The target is a lipoprotein.

Target sequence: MRPTRERLAAAGAVVLLALPGCGAGGDADGVPETATGSLEHLAGEVDCKPDIQTDAAELRQAICTNGDGRFVIATFATDRGQREWLNEAKDYGGSYLVGRKWVAVGEPKVVTALRGRLGGTVETGASHHSGSSGGGESEDAHSGHPMS

Starting binder: GKEELEKEIEKMKIGFNTFVPLLKTEKAKEEGQELWDKIEKRAKKPDVDLDKLIEYVEKKAKELMKKYPGDKILYNMLNFIYSRLVNTVKRIKQ

Co-folded model of the target and the binder:
Amino acid sequence: MRPTRERLAAAGAVVLLALPGCGAGGDADGVPETATGSLEHLAGEVDCKPDIQTDAAELRQAICTNGDGRFVIATFATDRGQREWLNEAKDYGGSYLVGRKWVAVGEPKVVTALRGRLGGTVETGASHHSGSSGGGESEDAHSGHPMS
Amino acid sequence: GKEELEKEIEKMKIGFNTFVPLLKTEKAKEEGQELWDKIEKRAKKPDVDLDKLIEYVEKKAKELMKKYPGDKILYNMLNFIYSRLVNTVKRIKQ
């Protein structure tokens, strides 16, 4: 170990540093690469028999239940459709797992578990408790404001 | 006017359909769905009374929030639906 490392230490301890083991692989934290595919394929990856609620050219959406809990999977024909859908859904709050032209929605623990299988990025919907951030009160306490 | 209301209802349906299955109890899911169905039905009437629609939603949302006080998703969903409808009606009336 020591003798061989010495020759590498000049540049090569750096070889360990250049050990490309951290190269193109993106799963250093145990999260897989972001999944792709149809709603059915994605649901199968997370042990869900999808209950299709919307089946249109631009949006497919299903209710799922697995051992981690209940969630919704949506798939989109375009990146623009996905972004617009997210904007509408996130106004309701919630936790989102965002992938390539798909989104999964559920409680935070469910979203975390799904990310371990599907990859993707976690996003959080609108903040709505009074006092939590600058604008929250109107959505929250009241939500009630207009209704209290 | 009415076309704008229907368009907003369709947009709101995206979030409603996303969150209603995530409610805590089957009864909350059923009653949430019943409320939504009535909102859609009333909003689609040719002579919809916008003020009465808002009043109906407010009344039913308050009833459901009282009936299911521990369901935070339901609370957020109902408040957002109500607030979005109020804002839509304001735009239509100006």
């Amino acid at each position: 170990m020591r003798p061989t490392r010495e020759r590498l230490a000049a540049a090569g301890a750096v070889v360990l540093l250049a050990l490309p083991g951290c190269g193109a692989g993106g799963d250093a934290d145990g999260v897989p690469e972001t999944a792709t595919g149809s709603l059915e394929h994605l649901a199968g990856e997370v042990d869900c028999k999808p209950d299709i609620q919307t089946d249109a050219a631009e949006l497919r959406q299903a209710i799922c239940t697995n051992g981690d809990g209940r969630f919704v999977i949506a798939t989109f024909a375009t990146d623009r459709g996905q972004r617009e859908w997210l904007n509408e859904a996130k106004d309701y709050g919630g936790s989102y797992l965002v992938g390539r032209k798909w989104v999964a929605v559920g409680e935070p623990k469910v979203v975390t578990a799904l990310r371990g299988r599907l990859g993707g990025t976690v996003e959080t919907g609108a903040s709505h408790h009074s006092g939590s951030s600058g604008g929250g009160e109107s959505e929250d306490a009241h939500s009630g404001h207009p209704m209290s | 006017g009415k076309e704008e209301l229907e368009k907003e209802i369709e947009k709101m349906k995206i979030g409603f359909n996303t969150f209603v299955p995530l409610l805590k109890t089957e009864k909350a899911k059923e009653e949430g769905q019943e409320l939504w169905d009535k909102i859609e039905k009333r909003a689609k009437k040719p002579d919809v009374d916008l003020d009465k629609l808002i009043e109906y939603v407010e009344k039913k949302a308050k009833e459901l929030m009282k009936k299911y006080p521990g369901d935070k998703i339901l609370y957020n969903m109902l408040n957002f639906i109500y607030s979005r409808l109020v804002n839509t009606v304001k735009r239509i009336k100006q």

None of these binders was made or tested, so every structure and every effect on binding is a computed prediction.

## Step 1: N79F

Binder N79, on helix 4, only grazes target M147. The N79F variant will presumably bind on par with the starting design, which we keep. The phenylalanine lies against target H128 and P146, but these are loop residues, and covering a possibly mobile surface may be worth little.

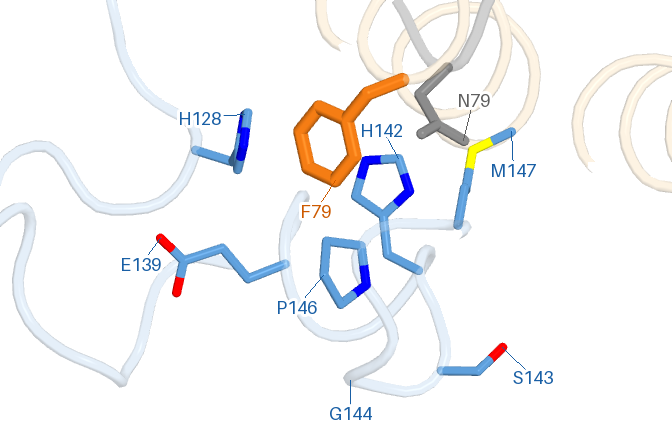
N79F, with the old side chain in gray, the new one in orange and target residues, including H128, P146 and M147, in blue. The close-ups each come from a single predicted structure, whose polar contacts are dashed; the text goes by what most predictions agree on, which may be fewer bonds.

## Step 2: K29R/K72E

Binder K29, on helix 2, sits near the like charge of target R70, while K72, on helix 4, brushes target H128. The K29R/K72E variant is a keeper, predicted to bind better, and both edits carry forward.

The pose shifts, R29 rests against target R70, and E72 has no stable partner. Arginines can stack their flat guanidinium groups despite the repulsion, which may help here, but we can't assign the gain to either edit alone.

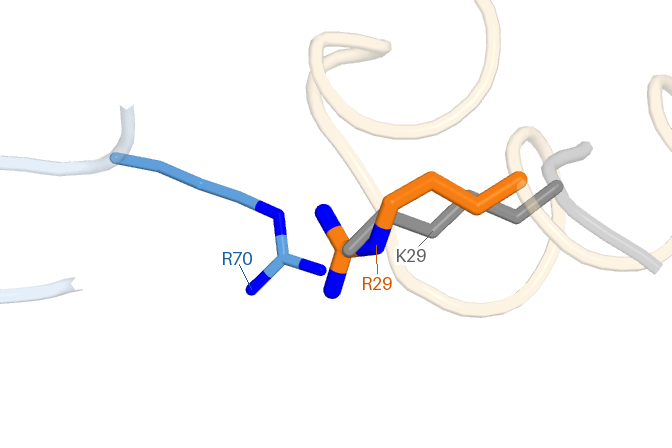
K29R beside target R70.

## Step 3: Y75H

On helix 4, binder Y75 makes glancing contact with target H128. With Y75H, the modelled association seems to hold without improving, so tyrosine stays. The histidine finds no lasting contact, and binder F19 loses touch with target G93; apparently neither loss matters much.

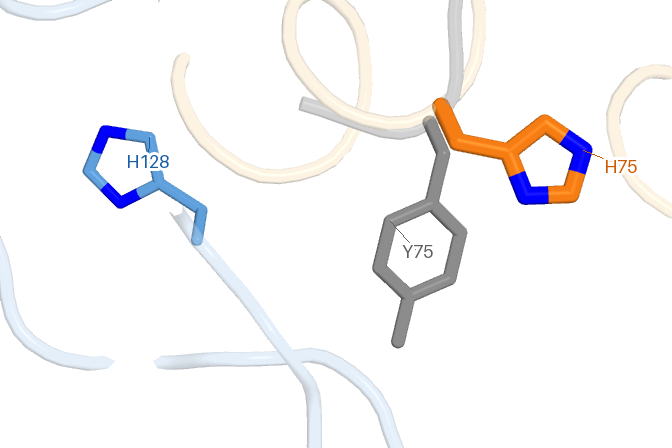
Y75H near target H128.

## Step 4: Y82M

Binder Y82, further along helix 4, leans on target P146. The computed verdict on Y82M is inconsequential, and we leave it behind. Methionine gives up the contact, which suggests that the ring against the proline contributes little.

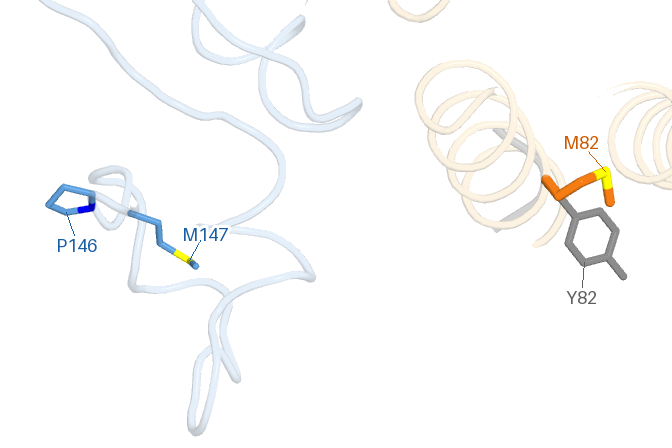
Y82M with target P146 and M147.

## Step 5: L78P/Y82L

Both edits fall in binder helix 4, where L78 has no regular target contact and Y82 meets target P146. The binder with L78P/Y82L is expected to bind far less avidly than the best design so far, and is dropped.

Neither new residue engages the target, the pose moves, and the backbone hydrogen bond from binder M12 to target Y92 goes. Since methionine is tolerated at 82, I suspect the proline, which lacks the amide hydrogen a helix needs, though it isn't tried alone.

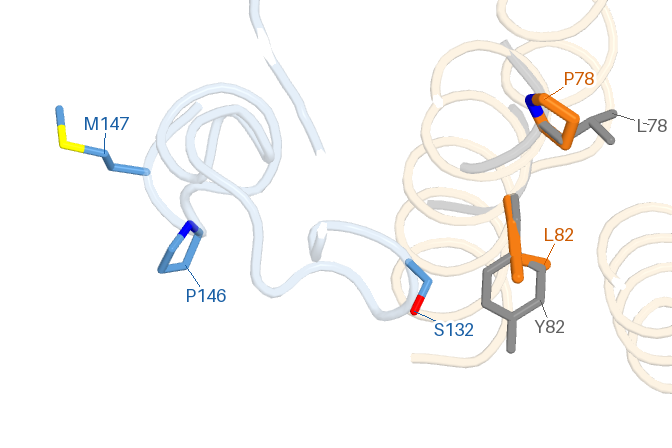
L78P/Y82L with target S132, P146 and M147.

## Step 6: I14Y/Y75H

Binder I14, on helix 1, nestles against target W85 and E88, while Y75 skims target H128. The I14Y/Y75H variant is predicted to show weaker binding than the best design so far, so we set it aside.

Neither replacement holds a contact, the binder shifts, and its F19 comes away from target G93 and G94. Y75H alone is neutral, which points to I14Y. The tyrosine is probably too bulky for the space that isoleucine fills against the target helix.

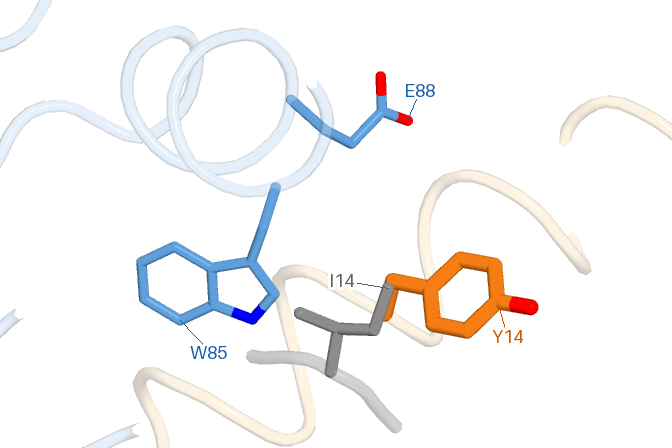
I14Y with target W85 and E88.

## Step 7: F80A

Binder F80, on helix 4, lies against target D91 and Y92. F80A is one to keep: it binds better in the prediction and joins the best design so far.

Alanine still reaches target Y92 and also meets H128, while binder R84 gains a salt bridge to target D91. A phenyl ring is a poor neighbor for a carboxylate, and removing it plausibly lets the arginine in.

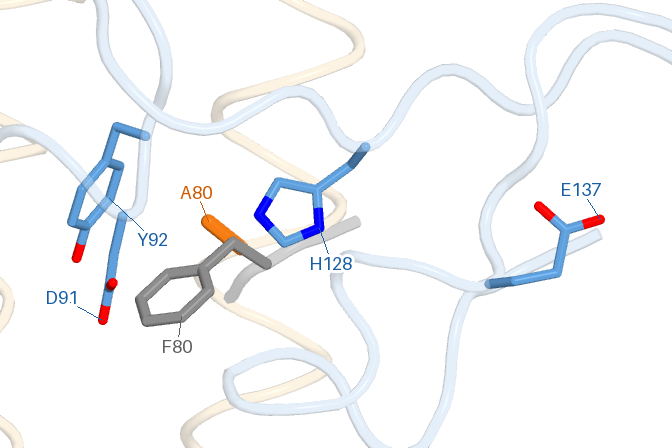
F80A with target D91, Y92, H128 and E137.

## Step 8: K11H

Binder K11, on helix 1, runs alongside target E88. With K11H, predicted binding seems unchanged, and lysine stays. Histidine makes the same contact, so a full positive charge doesn't appear essential here.

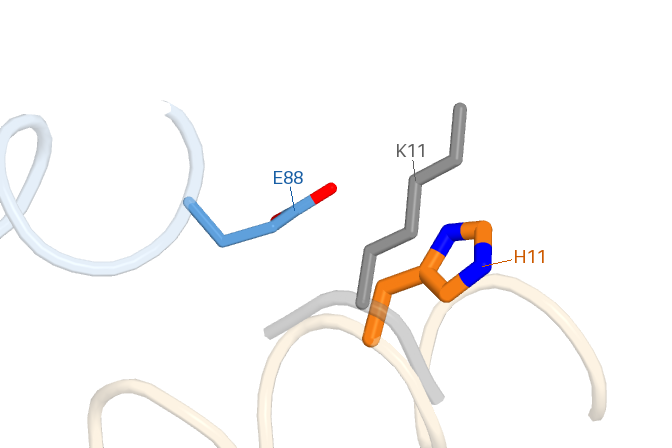
K11H beside target E88.

## Step 9: F16V

Binder F16, also on helix 1, has only marginal contact with target Y92. The computed verdict on F16V is beneficial, and it carries forward.

Valine is just as peripheral, and the changes come elsewhere. Binder I14 picks up target A89 and binder R84 picks up Y92, while binder M77 and I81 ease off Y92 and A80 leaves target H128. A smaller side chain may let the helices settle differently, but the contacts don't clearly explain the gain.

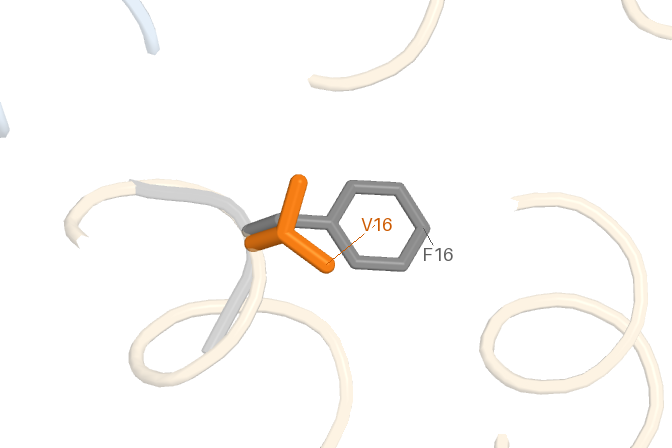
F16V, with no target residue close enough to be drawn.

## Step 10: T18A/E72K

Binder T18, on helix 1, hydrogen-bonds to target Q61 and touches W85 and V105; binder E72 just reaches target H129. The binder with T18A/E72K is expected to bind about as avidly as the best design so far, and neither edit is kept.

A18 retains only target W85, and K72 has no steady partner. Binder N17 gains a backbone hydrogen bond to target Q61, and binder P21 and M77 meet target V72 and Y92, respectively, while the contacts gained in step 9 disappear. These exchanges may simply cancel.

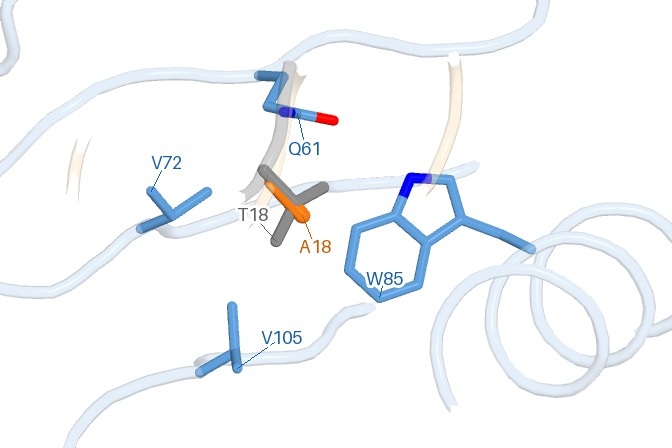
T18A with target Q61, V72, W85 and V105.

## Step 11: N76G

Binder N76, on helix 4, rests on target H128. The N76G variant is predicted to bind on par with the best design so far, so asparagine remains. Glycine only skims target Y92 and H128, again suggesting that contact with this histidine counts for little.

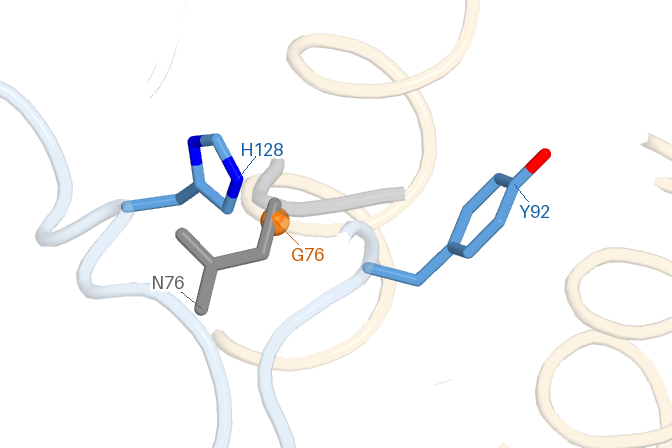
N76G with target Y92 and H128.

## Step 12: L22V

Binder L22, on helix 1, covers target strand residues R70, F71, V72 and V105. L22V brings no predicted gain and no loss, and leucine stays.

Valine touches target F71 and G106. Meanwhile binder K11 forms a salt bridge with target E88, N17 makes a backbone hydrogen bond to target Q61, and P21 reaches target V72, perhaps compensating for the shorter side chain.

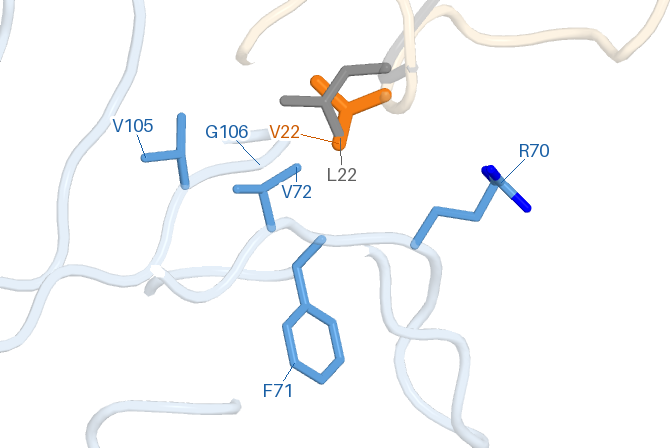
L22V with target R70, F71, V72, V105 and G106.

## Step 13: I14S/L22W

Binder I14 now contacts target W85, E88 and A89, and binder L22 sits on the target strands. With I14S/L22W, the modelled association seems to deteriorate sharply, and the pair is discarded.

No reliable pose emerges, so there are no contacts to read. Serine would give up hydrophobic surface and tryptophan could crowd the strands; either or both might be responsible.

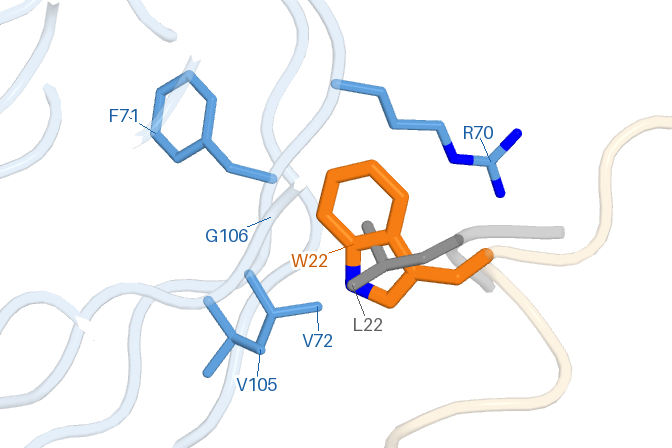
L22W with target R70, F71, V72, V105 and G106.

## Step 14: M77W

Binder M77, on helix 4, now makes only faint contact with target Y92. M77W comes out as inconsequential in the prediction and isn't kept. Tryptophan settles against Y92 and binder N17 gains a backbone hydrogen bond to target Q61, but binder R84 leaves Y92, so this looks like an even trade.

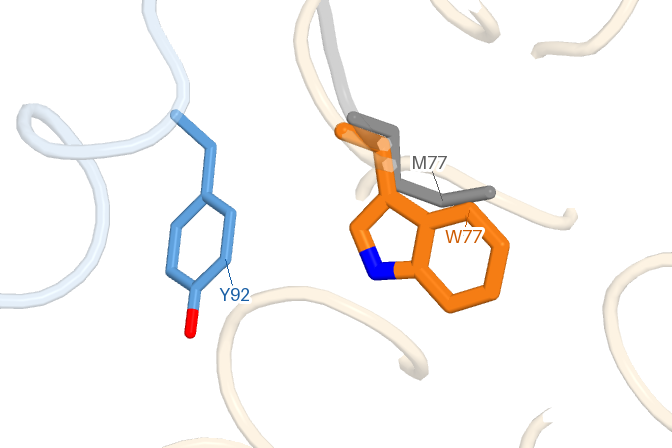
M77W beside target Y92.

## Step 15: A61S

Binder A61, on helix 3, touches target M147. The binder with A61S is expected to bind about as avidly as the best design so far, so alanine remains. Serine preserves the contact, presumably because it is nearly as small.

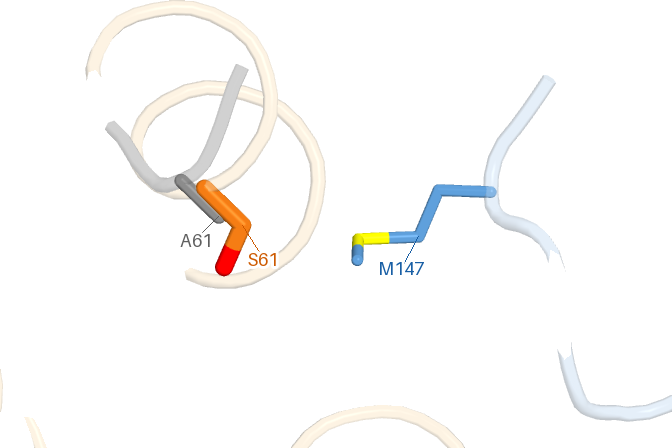
A61S beside target M147.

## The best design and what the target wants

The best design overall carries F16V/K29R/K72E/F80A and is predicted to bind far better than the start.

Final binder: GKEELEKEIEKMKIGVNTFVPLLKTEKAREEGQELWDKIEKRAKKPDVDLDKLIEYVEKKAKELMKKYPGDEILYNMLNAIYSRLVNTVKRIKQ

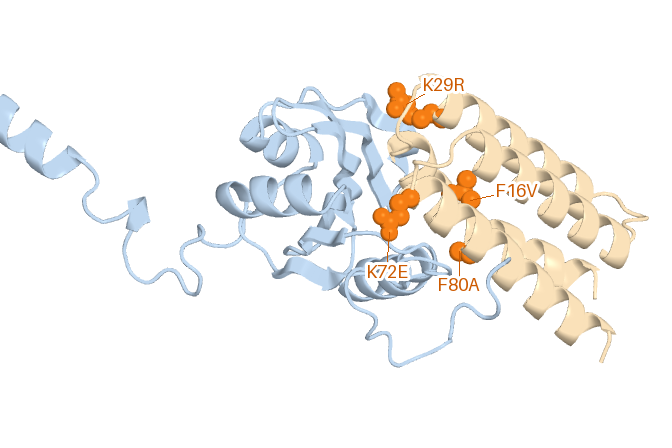
The final complex, with the target in pale blue, the binder in pale orange and the side chains of F16V/K29R/K72E/F80A as orange spheres.

The predictions favor a largely hydrophobic face on binder helix 1. Position 14 suits an aliphatic side chain against target W85, E88 and A89, and position 22 accepts leucine or valine over the strands. Binder F19 lies against target Y92, G94, Y96 and V105, and binder M12 and P21 make backbone hydrogen bonds to target Y92 and R70, though these three positions are never varied.

On helix 4, they favor a small residue at 80, with binder R84 bridging to target E88 and D91. They also prefer valine to phenylalanine at binder position 16, and R29 with E72 to the two lysines. Single edits facing target loop residues H128, P146 and M147 make little predicted difference.

What they argue against is a bulky aromatic at binder position 14, serine there combined with tryptophan at 22, and, most likely, proline within helix 4.